# Swapping side chains on a nanobody against a Micromonospora nuclease-family protein

The starting design is a nanobody that rests all three CDR loops and part of its framework against a PD-(D/E)XK nuclease superfamily protein from Micromonospora. All structures and outcomes here come from computation, and none has been measured in an experiment.

Target: MVTALAVLSHPQVASKADERLLEALLLAGLRCIPGLADALFRCGPDVAFDLGQRGRQADIVGTRAGQIVIECEVKIRSRLNSQQDDDTQLDKYASHAPAEAQLFLLTTQAHHAKLSAYLAHVRSLDRWSLLWLPDVYTAIEKSAGRIAPGDGSAERLACALARLR

Starting binder: QVQLQESGGGLVQAGGSLRLSCAASGRTDGIYDMAWFRQTPGKEREFVAAIIFKQDVALYADSVKGRLTISRGNAKNTVSLQMNVLKPDDTAVYYCAARVWEGRRLVRYWGQGTQVTVSS

Predicted structure:
Amino acid sequence: MVTALAVLSHPQVASKADERLLEALLLAGLRCIPGLADALFRCGPDVAFDLGQRGRQADIVGTRAGQIVIECEVKIRSRLNSQQDDDTQLDKYASHAPAEAQLFLLTTQAHHAKLSAYLAHVRSLDRWSLLWLPDVYTAIEKSAGRIAPGDGSAERLACALARLR
Amino acid sequence: QVQLQESGGGLVQAGGSLRLSCAASGRTDGIYDMAWFRQTPGKEREFVAAIIFKQDVALYADSVKGRLTISRGNAKNTVSLQMNVLKPDDTAVYYCAARVWEGRRLVRYWGQGTQVTVSS
């Protein structure tokens, strides 16, 4: 479980990962690896993570006491589309998110030219914080001793991650 | 708390250059980014440029790309905005801004603004 998510987060591998698979593995990690959410989002304990509602929310949503406190969008390939005439996807998510929610954009190359061009069109840019996928790798290493044995969730995640190779 | 001090505004002829500077002081350990915004009378404040400290990434609004450059200054927690080939449309009050991690919150701070006037 921990090893496969760390491999997908590794700089030499991450740009090749299936974005949907990475989203699923990240969600599983956020649920199963103690401390990972706080290391990535500075959110503290007691945040429940789920997939976001398509067309309305970012890829991953975190709630505390029934309130959305985190949305995280995963962009790791050349699917960074520039849409000069329309609201960007990030602007739509920001418009629906609660004002106090923290919004994160998880990507593999913060200085990649496509990312910079995409972000230039985001009117809500100051609502968004960048996360680098290699930072996920680092956070997993720091949290590695906190996986609860016997939970079953770690084993299920390890099984899912093993199907990557 | 974080305080932001702008400098370098003024009057300049079209086609000229100007360099703005901003220094952050106070509790600056958690600075995520520093940015420039600008505002003309009757319009909303507009994003100009930002630099994200951890990744050392500069971002620009389309309207200023290629003419304005944000960079880290020589002094710690300082950013500069180099403004080249200035146009009358660049006339505005320019505000320095910073986002700072304070515990679990990302908090926005603003400077007082500095006037830039570009004459024909």
């Amino acid at each position: 479980m921990v090893t496969a998510l760390a491999v997908l987060s590794h700089p030499q591998v991450a740009s090749k990962a299936d974005e949907r698979l990475l989203e699923a593995l990240l969600l599983a990690g956020l649920r199963c690896i103690p401390g990972l959410a706080d290391a990535l989002f500075r959110c503290g304990p007691d945040v429940a993570f789920d997939l976001g509602q398509r067309g309305r929310q970012a890829d991953i949503v975190g709630t505390r006491a029934g309130q959305i406190v985190i949305e995280c969008e995963v962009k790791i390939r050349s699917r960074l589309n520039s849409q000069q005439d329309d609201d960007t996807q990030l602007d739509k998510y920001a418009s629906h998110a609660p004002a106090e929610a923290q919004l994160f954009l998880l990507t593999t190359q913060a200085h990649h030219a496509k990312l910079s061009a995409y972000l230039a069109h985001v009117r809500s840019l100051d609502r968004w914080s960048l996360l680098w996928l290699p930072d996920v790798y680092t956070a997993i290493e720091k949290s590695a001793g906190r996986i609860a044995p016997g939970d079953g969730s770690a084993e299920r995640l390890a099984c899912a991650l093993a199907r990557l190779r | 708390q974080v305080q932001l001090q702008e400098s370098g505004g003024g009057l300049v002829q079209a086609g000229g250059s100007l360099r703005l500077s901003c220094a952050a002081s106070g509790r600056t350990d958690g600075i995520y980014d520093m940015a420039w915004f600008r505002q003309t009378p009757g319009k909303e404040r507009e994003f100009v440029a930002a630099i994200i400290f951890k990744q050392d990434v500069a971002l620009y609004a389309d309207s200023v790309k290629g003419r304005l450059t944000i960079s880290r200054g020589n002094a710690k927690n300082t950013v500069s905005l180099q403004m080249n080939v200035l146009k009358p449309d660049d006339t505005a009050v320019y505000y320095c801004a910073a986002r700072v991690w304070e515990g679990r919150r990302l908090v926005r701070y603003w400077g007082q603004g500095t006037q830039v006037t570009v004459s024909s």

Numbering is sequential along each chain and follows no antibody scheme. In CDR1, Tyr32 lies against target Ser129 and hydrogen-bonds to the backbone of target Leu130. In CDR2, Ile52, Gln55 and Leu59 meet the target's Leu130, Trp132 and Ser116/Leu119 respectively, while Lys54 forms a salt bridge with target Asp135.

In CDR3, Arg99 and Arg108 hold target Asp126, Trp101 sits against target Arg42 and Phe104, and Arg104 covers the target's Arg42–Gly44 loop. Framework Phe47 and Asp62 reach target Leu125 and His121. Each step swaps binder residues in the baseline, the best design so far.

## Tyr32Val and Arg104Ser

What happens with smaller side chains in CDR1 and CDR3? Predicted binding is greatly reduced. The variant has no reliable placement, but valine cannot make tyrosine's hydrogen bond, and serine probably covers less of the target loop.

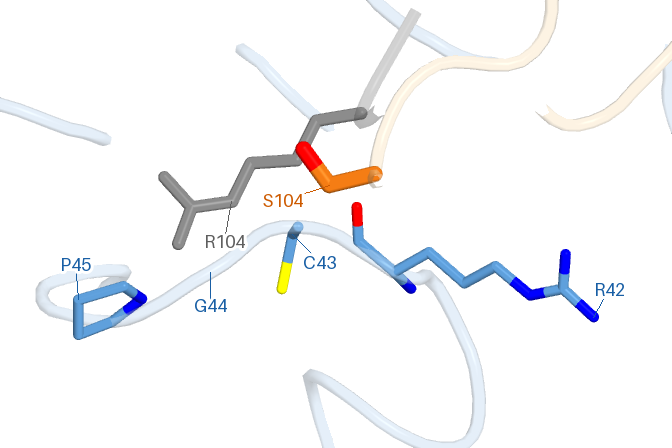
Arg104Ser beside target Arg42–Pro45, with the old side chain gray, the new one orange and target residues blue. Dashes in these pictures mark polar contacts in a single prediction; the text goes by what most predictions agree on, which may be fewer bonds.

## Ile52Phe and Lys54Asn

How does CDR2 take an added ring and a lost charge? The variant scores below the baseline, and its pose is uncertain. Asparagine cannot keep the salt bridge to target Asp135, and phenylalanine may fit differently on target Leu130.

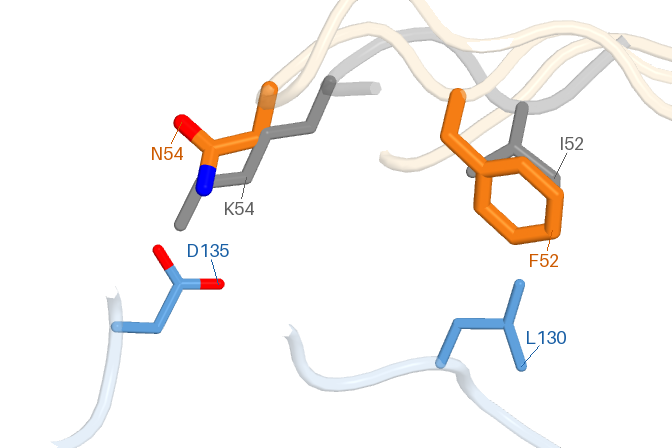
Ile52Phe and Lys54Asn with target Leu130 and Asp135.

## Leu59Ala and Arg104Gly

What does trimming both side chains do? The modelled interface deteriorates. Binder Ala59 keeps target Leu119 but loses Ser116, and Gly104 only grazes target Arg42. The lost packing apparently outweighs a new hydrogen bond from the binder's Ala58 backbone to target Ser116.

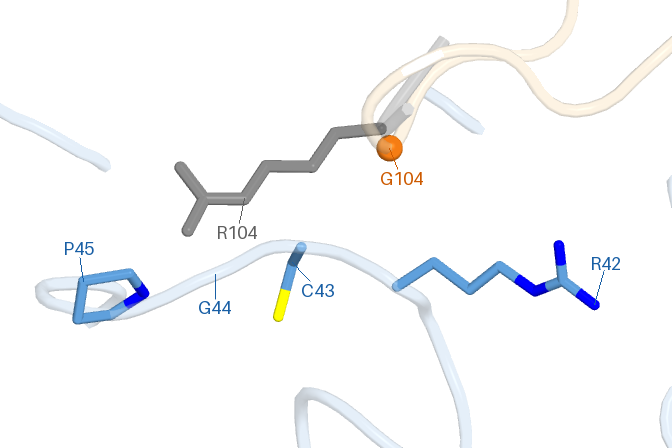
Arg104Gly at the target's Arg42–Pro45 loop.

## Ala58Phe and Arg108Tyr

Do aromatics suit these CDR2 and CDR3 sites? The pair is predicted to destabilize the complex severely, leaving no dependable pose. Tyrosine gives up the salt bridge to target Asp126, while phenylalanine may crowd target Ser116, which alanine only brushes.

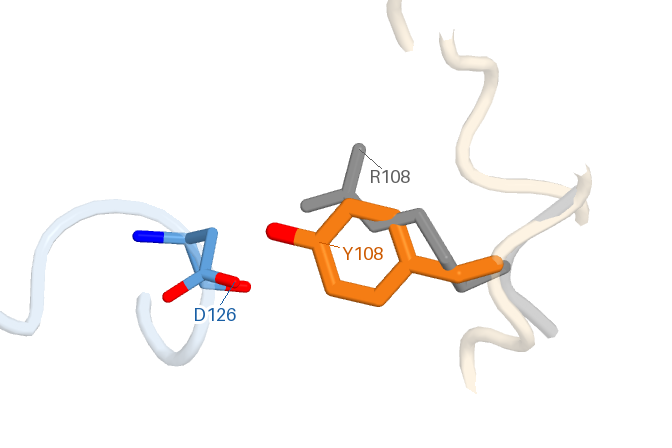
Arg108Tyr near target Asp126, overlaid on the baseline pose.

## Tyr32Leu and Ile52His

What if CDR1 loses a ring and CDR2 gains one? Predicted binding is about unchanged, so the baseline stays. Binder Leu32 loses tyrosine's hydrogen bond and most of its packing, but His52 still rests on target Leu130. New contacts may compensate: binder Phe37, Leu59 and Arg99 reach target Asp126, Leu130 and Ser129 respectively.

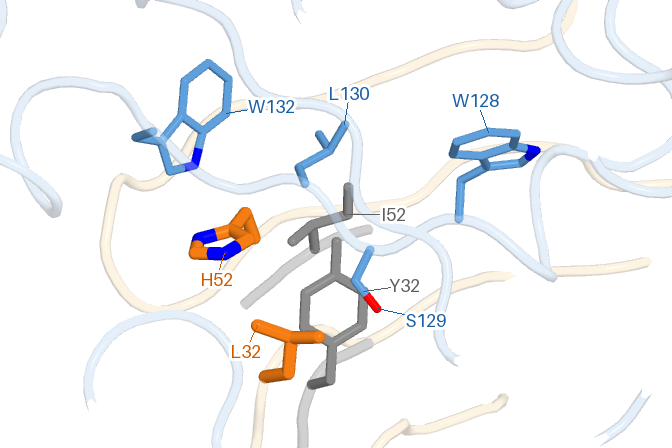
Ile52His and Tyr32Leu with target Trp128, Ser129, Leu130 and Trp132.

## Gln55Thr and Trp101Glu

How do a shorter CDR2 residue and an acidic CDR3 residue fare? This is a far poorer predicted binder, with no clear placement. Glutamate could pair with target Arg42, but it lacks tryptophan's broad face for target Phe104. Threonine may also fall short of target Trp132.

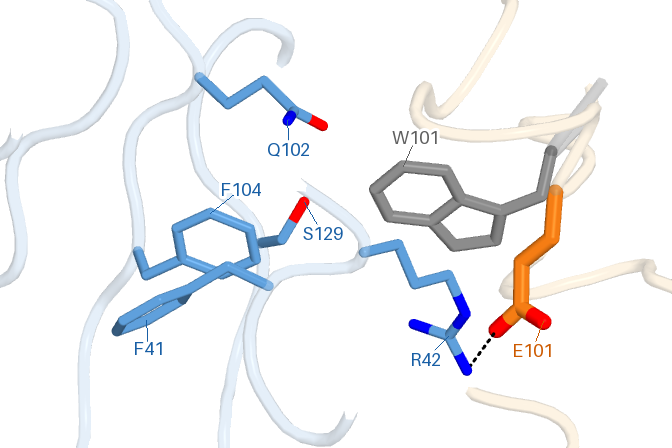
Trp101Glu among target Phe41, Arg42, Gln102 and Phe104.

## Tyr32Met and Arg104Trp

What comes of a flexible chain in CDR1 and a bulky ring in CDR3? Predicted binding is reduced. Without a trustworthy pose, the cause could be the lost hydrogen bond to target Leu130, an awkward fit at the target loop, or both.

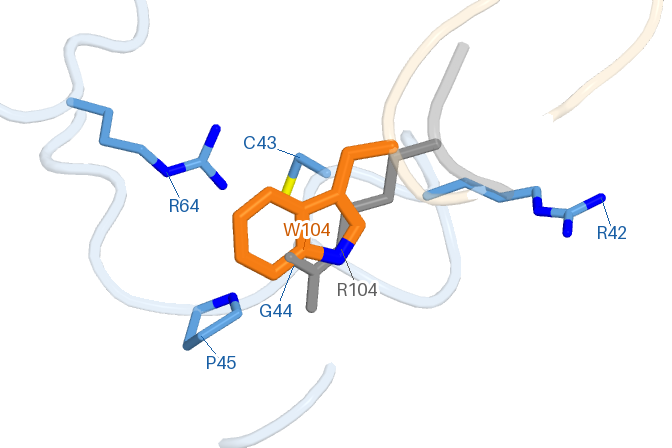
Arg104Trp with target Arg42–Pro45 and Arg64.

## Tyr32Trp and Val57Ile

Does enlarging both residues matter? The design scores below the baseline and cannot be placed with confidence. Binder Val57 has no steady contact to lose, and tryptophan may not reproduce tyrosine's bond to target Leu130, but neither swap is tested alone.

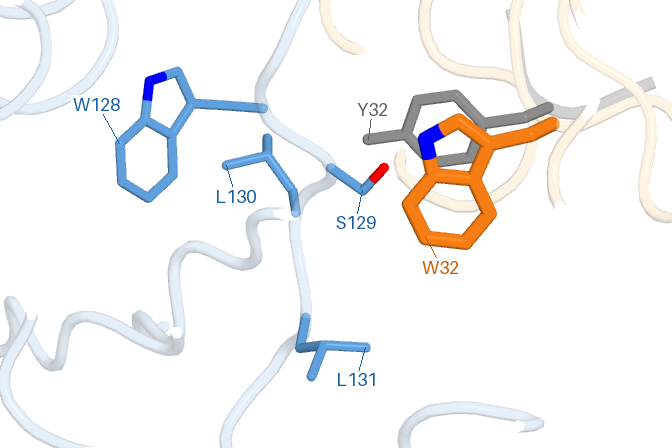
Tyr32Trp beside target Trp128–Leu131.

## Gly30Asp and Asp33Ala

What does moving a negative charge within CDR1 do? Predicted binding stays about level, and neither swap is kept. Binder Asp30 gains a salt bridge to target Arg42, and Arg99 a hydrogen bond to target Ser129. Position 33 has no steady contact either way. The contacts do not explain why these gains bring no benefit.

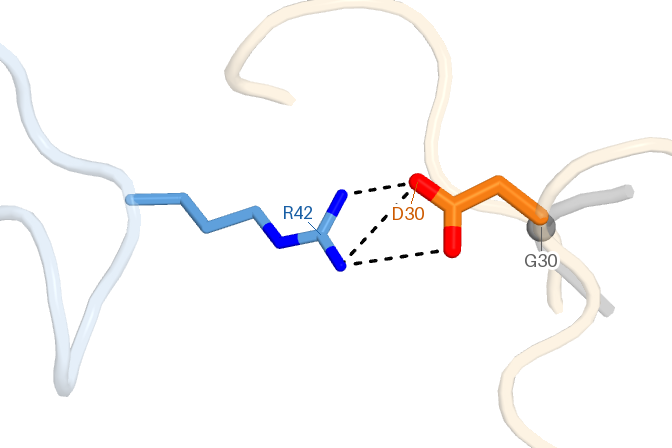
Gly30Asp with target Arg42.

## Leu59Arg and Arg99Leu

Can CDR2 and CDR3 trade leucine and arginine? The trade gives a poorer predicted binder whose pose is unresolved. Leucine's side chain cannot replace arginine's hydrogen bonds to the backbone of target Asp126 and Trp128, and the new charge may suit target Leu119 poorly.

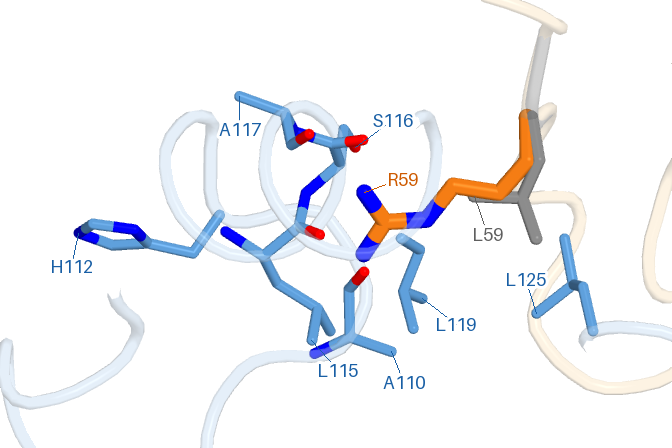
Leu59Arg near target Ser116, Leu119 and Leu125, overlaid on the baseline pose.

## Leu59Met and Leu106Thr

What follows from replacing a leucine in each of CDR2 and CDR3? The modelled interface deteriorates sharply, and no reliable pose emerges. Methionine remains hydrophobic, and binder Leu106 only skims target Gln102 and Ser129, so the old contacts do not account for so large a loss.

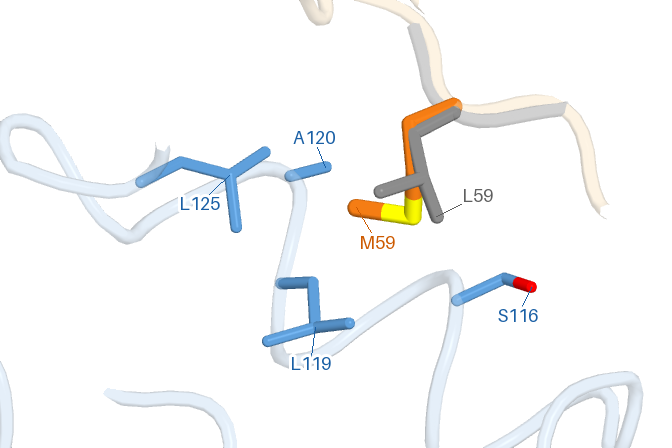
Leu59Met near target Ser116, Leu119, Ala120 and Leu125, overlaid on the baseline pose.

## Leu59Ile and Trp101Gln

How do a leucine isomer and a polar amide perform together? They score far below the baseline, with the placement in doubt. Removing the ring from target Arg42 and Phe104 is again a plausible cause, though isoleucine's branching may also fit the target helix badly.

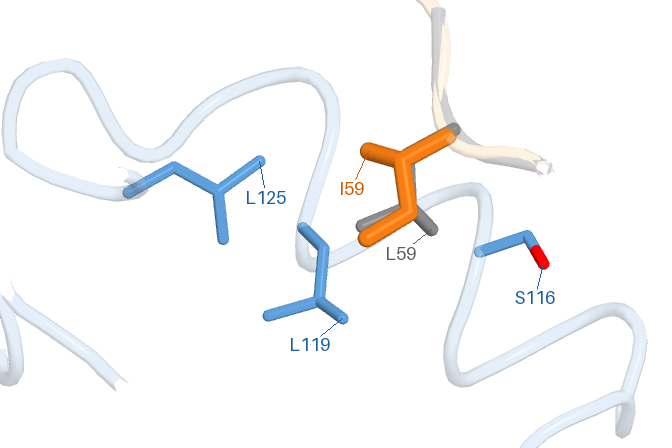
Leu59Ile near target Ser116, Leu119 and Leu125, overlaid on the baseline pose.

## Tyr32Arg and Ala58Thr

What about a charge in CDR1 and a hydroxyl in CDR2? Predicted binding is greatly reduced, and the new contacts cannot be read reliably. Arginine may substitute poorly for tyrosine on the target strand, or threonine may crowd target Ser116.

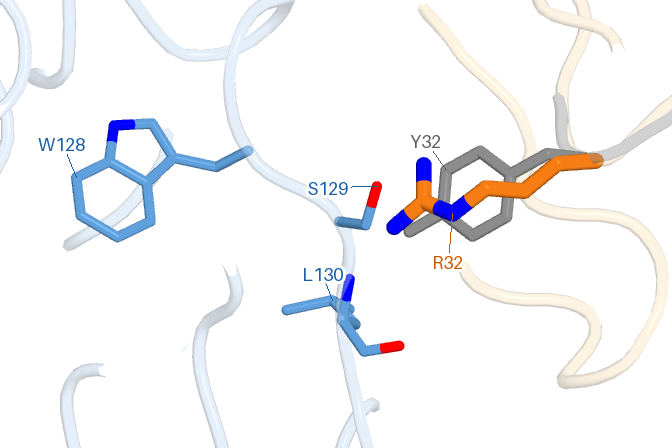
Tyr32Arg near target Trp128–Leu130, overlaid on the baseline pose.

## Gly30Asp and Arg104Phe

How does the CDR1 aspartate fare alongside a CDR3 phenylalanine? Predicted binding is improved, and both swaps enter the baseline. Binder Asp30 again pairs with target Arg42, while the new ring keeps arginine's loop contacts and extends them to target Pro45. Target Asp126 gains packing from binder Phe37 and a backbone hydrogen bond from binder Arg108.

A flat, neutral ring plausibly suits this loop better than a positive charge beside target Arg42. The earlier Gly30Asp step hints that the ring matters, but it also carried Asp33Ala, so the credit stays shared.

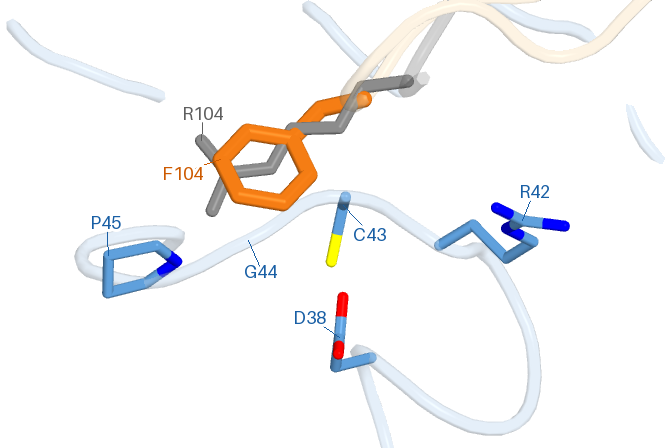
Arg104Phe with target Asp38 and Arg42–Pro45.

## Gly103Asn and Phe104Tyr

What do two neighboring polar additions in CDR3 bring? They are predicted to stabilize the complex, and both are carried forward. Binder Tyr104 covers the same loop residues as phenylalanine, and Asn103 loses glycine's faint touch on target Arg42. These local contacts do not explain the gain, though a new hydrogen bond from binder Gln55 to target Trp132 may contribute.

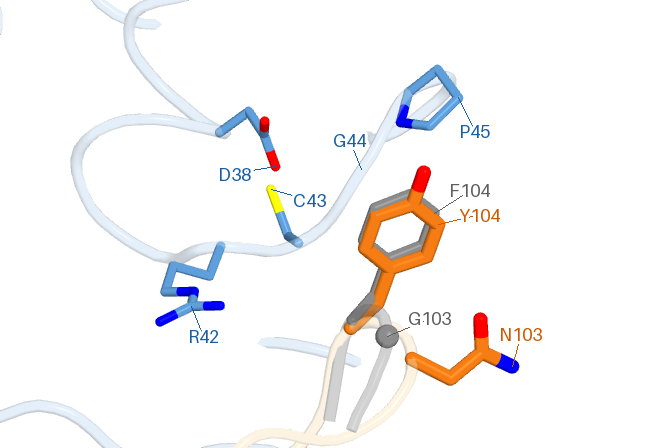
Phe104Tyr and Gly103Asn with target Asp38 and Arg42–Pro45.

## Lys54Val and Tyr104Gly

What happens without the CDR2 lysine and this CDR3 ring? The variant scores far below the baseline. Valine loses the salt bridge to target Asp135, and glycine merely brushes target Arg42 and Gln102. The binder also loses Gln55's hydrogen bond to target Trp132 and Asp62's packing on target Ala120. A regained salt bridge between binder Arg108 and target Asp126 seems too little to compensate.

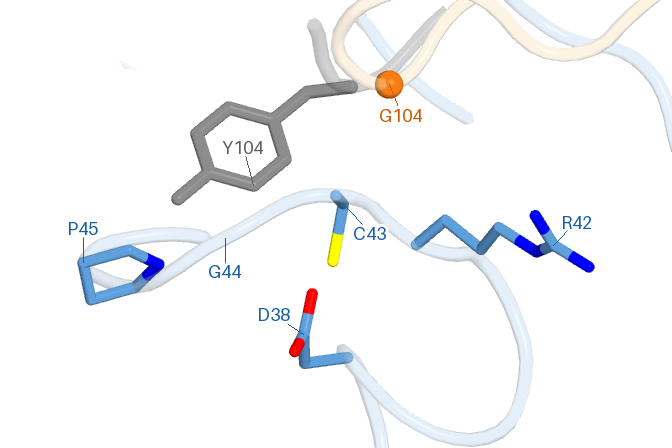
Tyr104Gly with target Asp38 and Arg42–Pro45.

## Gln55Arg and Leu106Gln

How do a positive charge in CDR2 and an amide in CDR3 affect the design? The modelled interface improves, and both swaps are kept. Binder Arg55 still lies on target Trp132, trading glutamine's hydrogen bonds to that residue and target Asp135 for a salt bridge with the latter. Binder Gln106 retains a backbone hydrogen bond to target Gln102 and adds a hydrogen bond to target Ser129. Either new pairing could account for the gain.

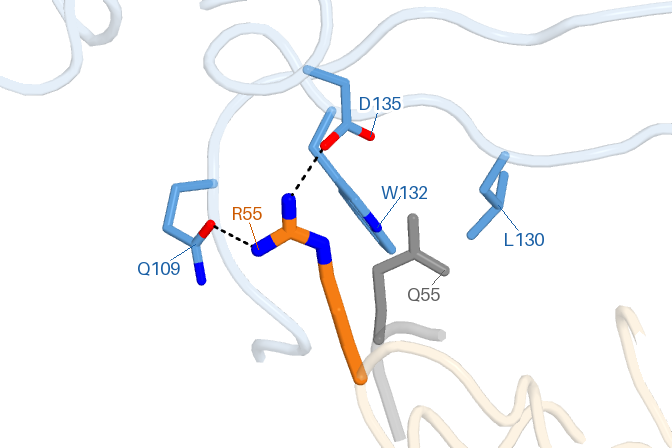
Gln55Arg with target Gln109, Leu130, Trp132 and Asp135.

## Gly30Asp, Gln55Arg, Gly103Asn, Arg104Tyr and Leu106Gln together

The best design carries these five swaps. It scores far above the start, and its interface is predicted with confidence.

Final binder: QVQLQESGGGLVQAGGSLRLSCAASGRTDDIYDMAWFRQTPGKEREFVAAIIFKRDVALYADSVKGRLTISRGNAKNTVSLQMNVLKPDDTAVYYCAARVWENYRQVRYWGQGTQVTVSS

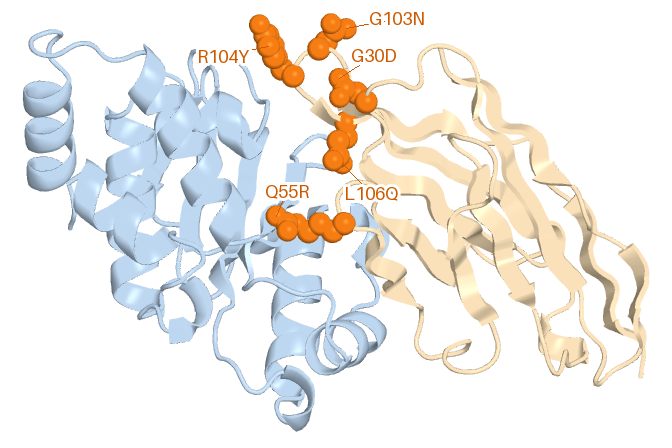
The whole final complex, with the target pale blue, the binder pale orange and side chains that differ from the start as orange spheres.

The predictions favor aromatic packing around the target's Arg42–Pro45 loop, with tryptophan at binder position 101 and tyrosine or phenylalanine at 104. They also favor matched charges: binder Asp30 for target Arg42, Lys54 and Arg55 for target Asp135, and Arg108 for target Asp126. Along target Trp128–Leu130, binder Tyr32, Arg99 and Gln106 supply hydrogen bonds, while the binder's hydrophobic Phe47, Ile52 and Leu59 cover the target's leucines.

The predictions argue against glycine, serine or tryptophan at binder position 104, polar replacements for Trp101, and removal of the charges at 54, 99 or 108. Every design that replaces binder Leu59 scores lower, as does every Tyr32 replacement except leucine paired with Ile52His. Because all swaps come in pairs, these preferences for single positions remain inferences.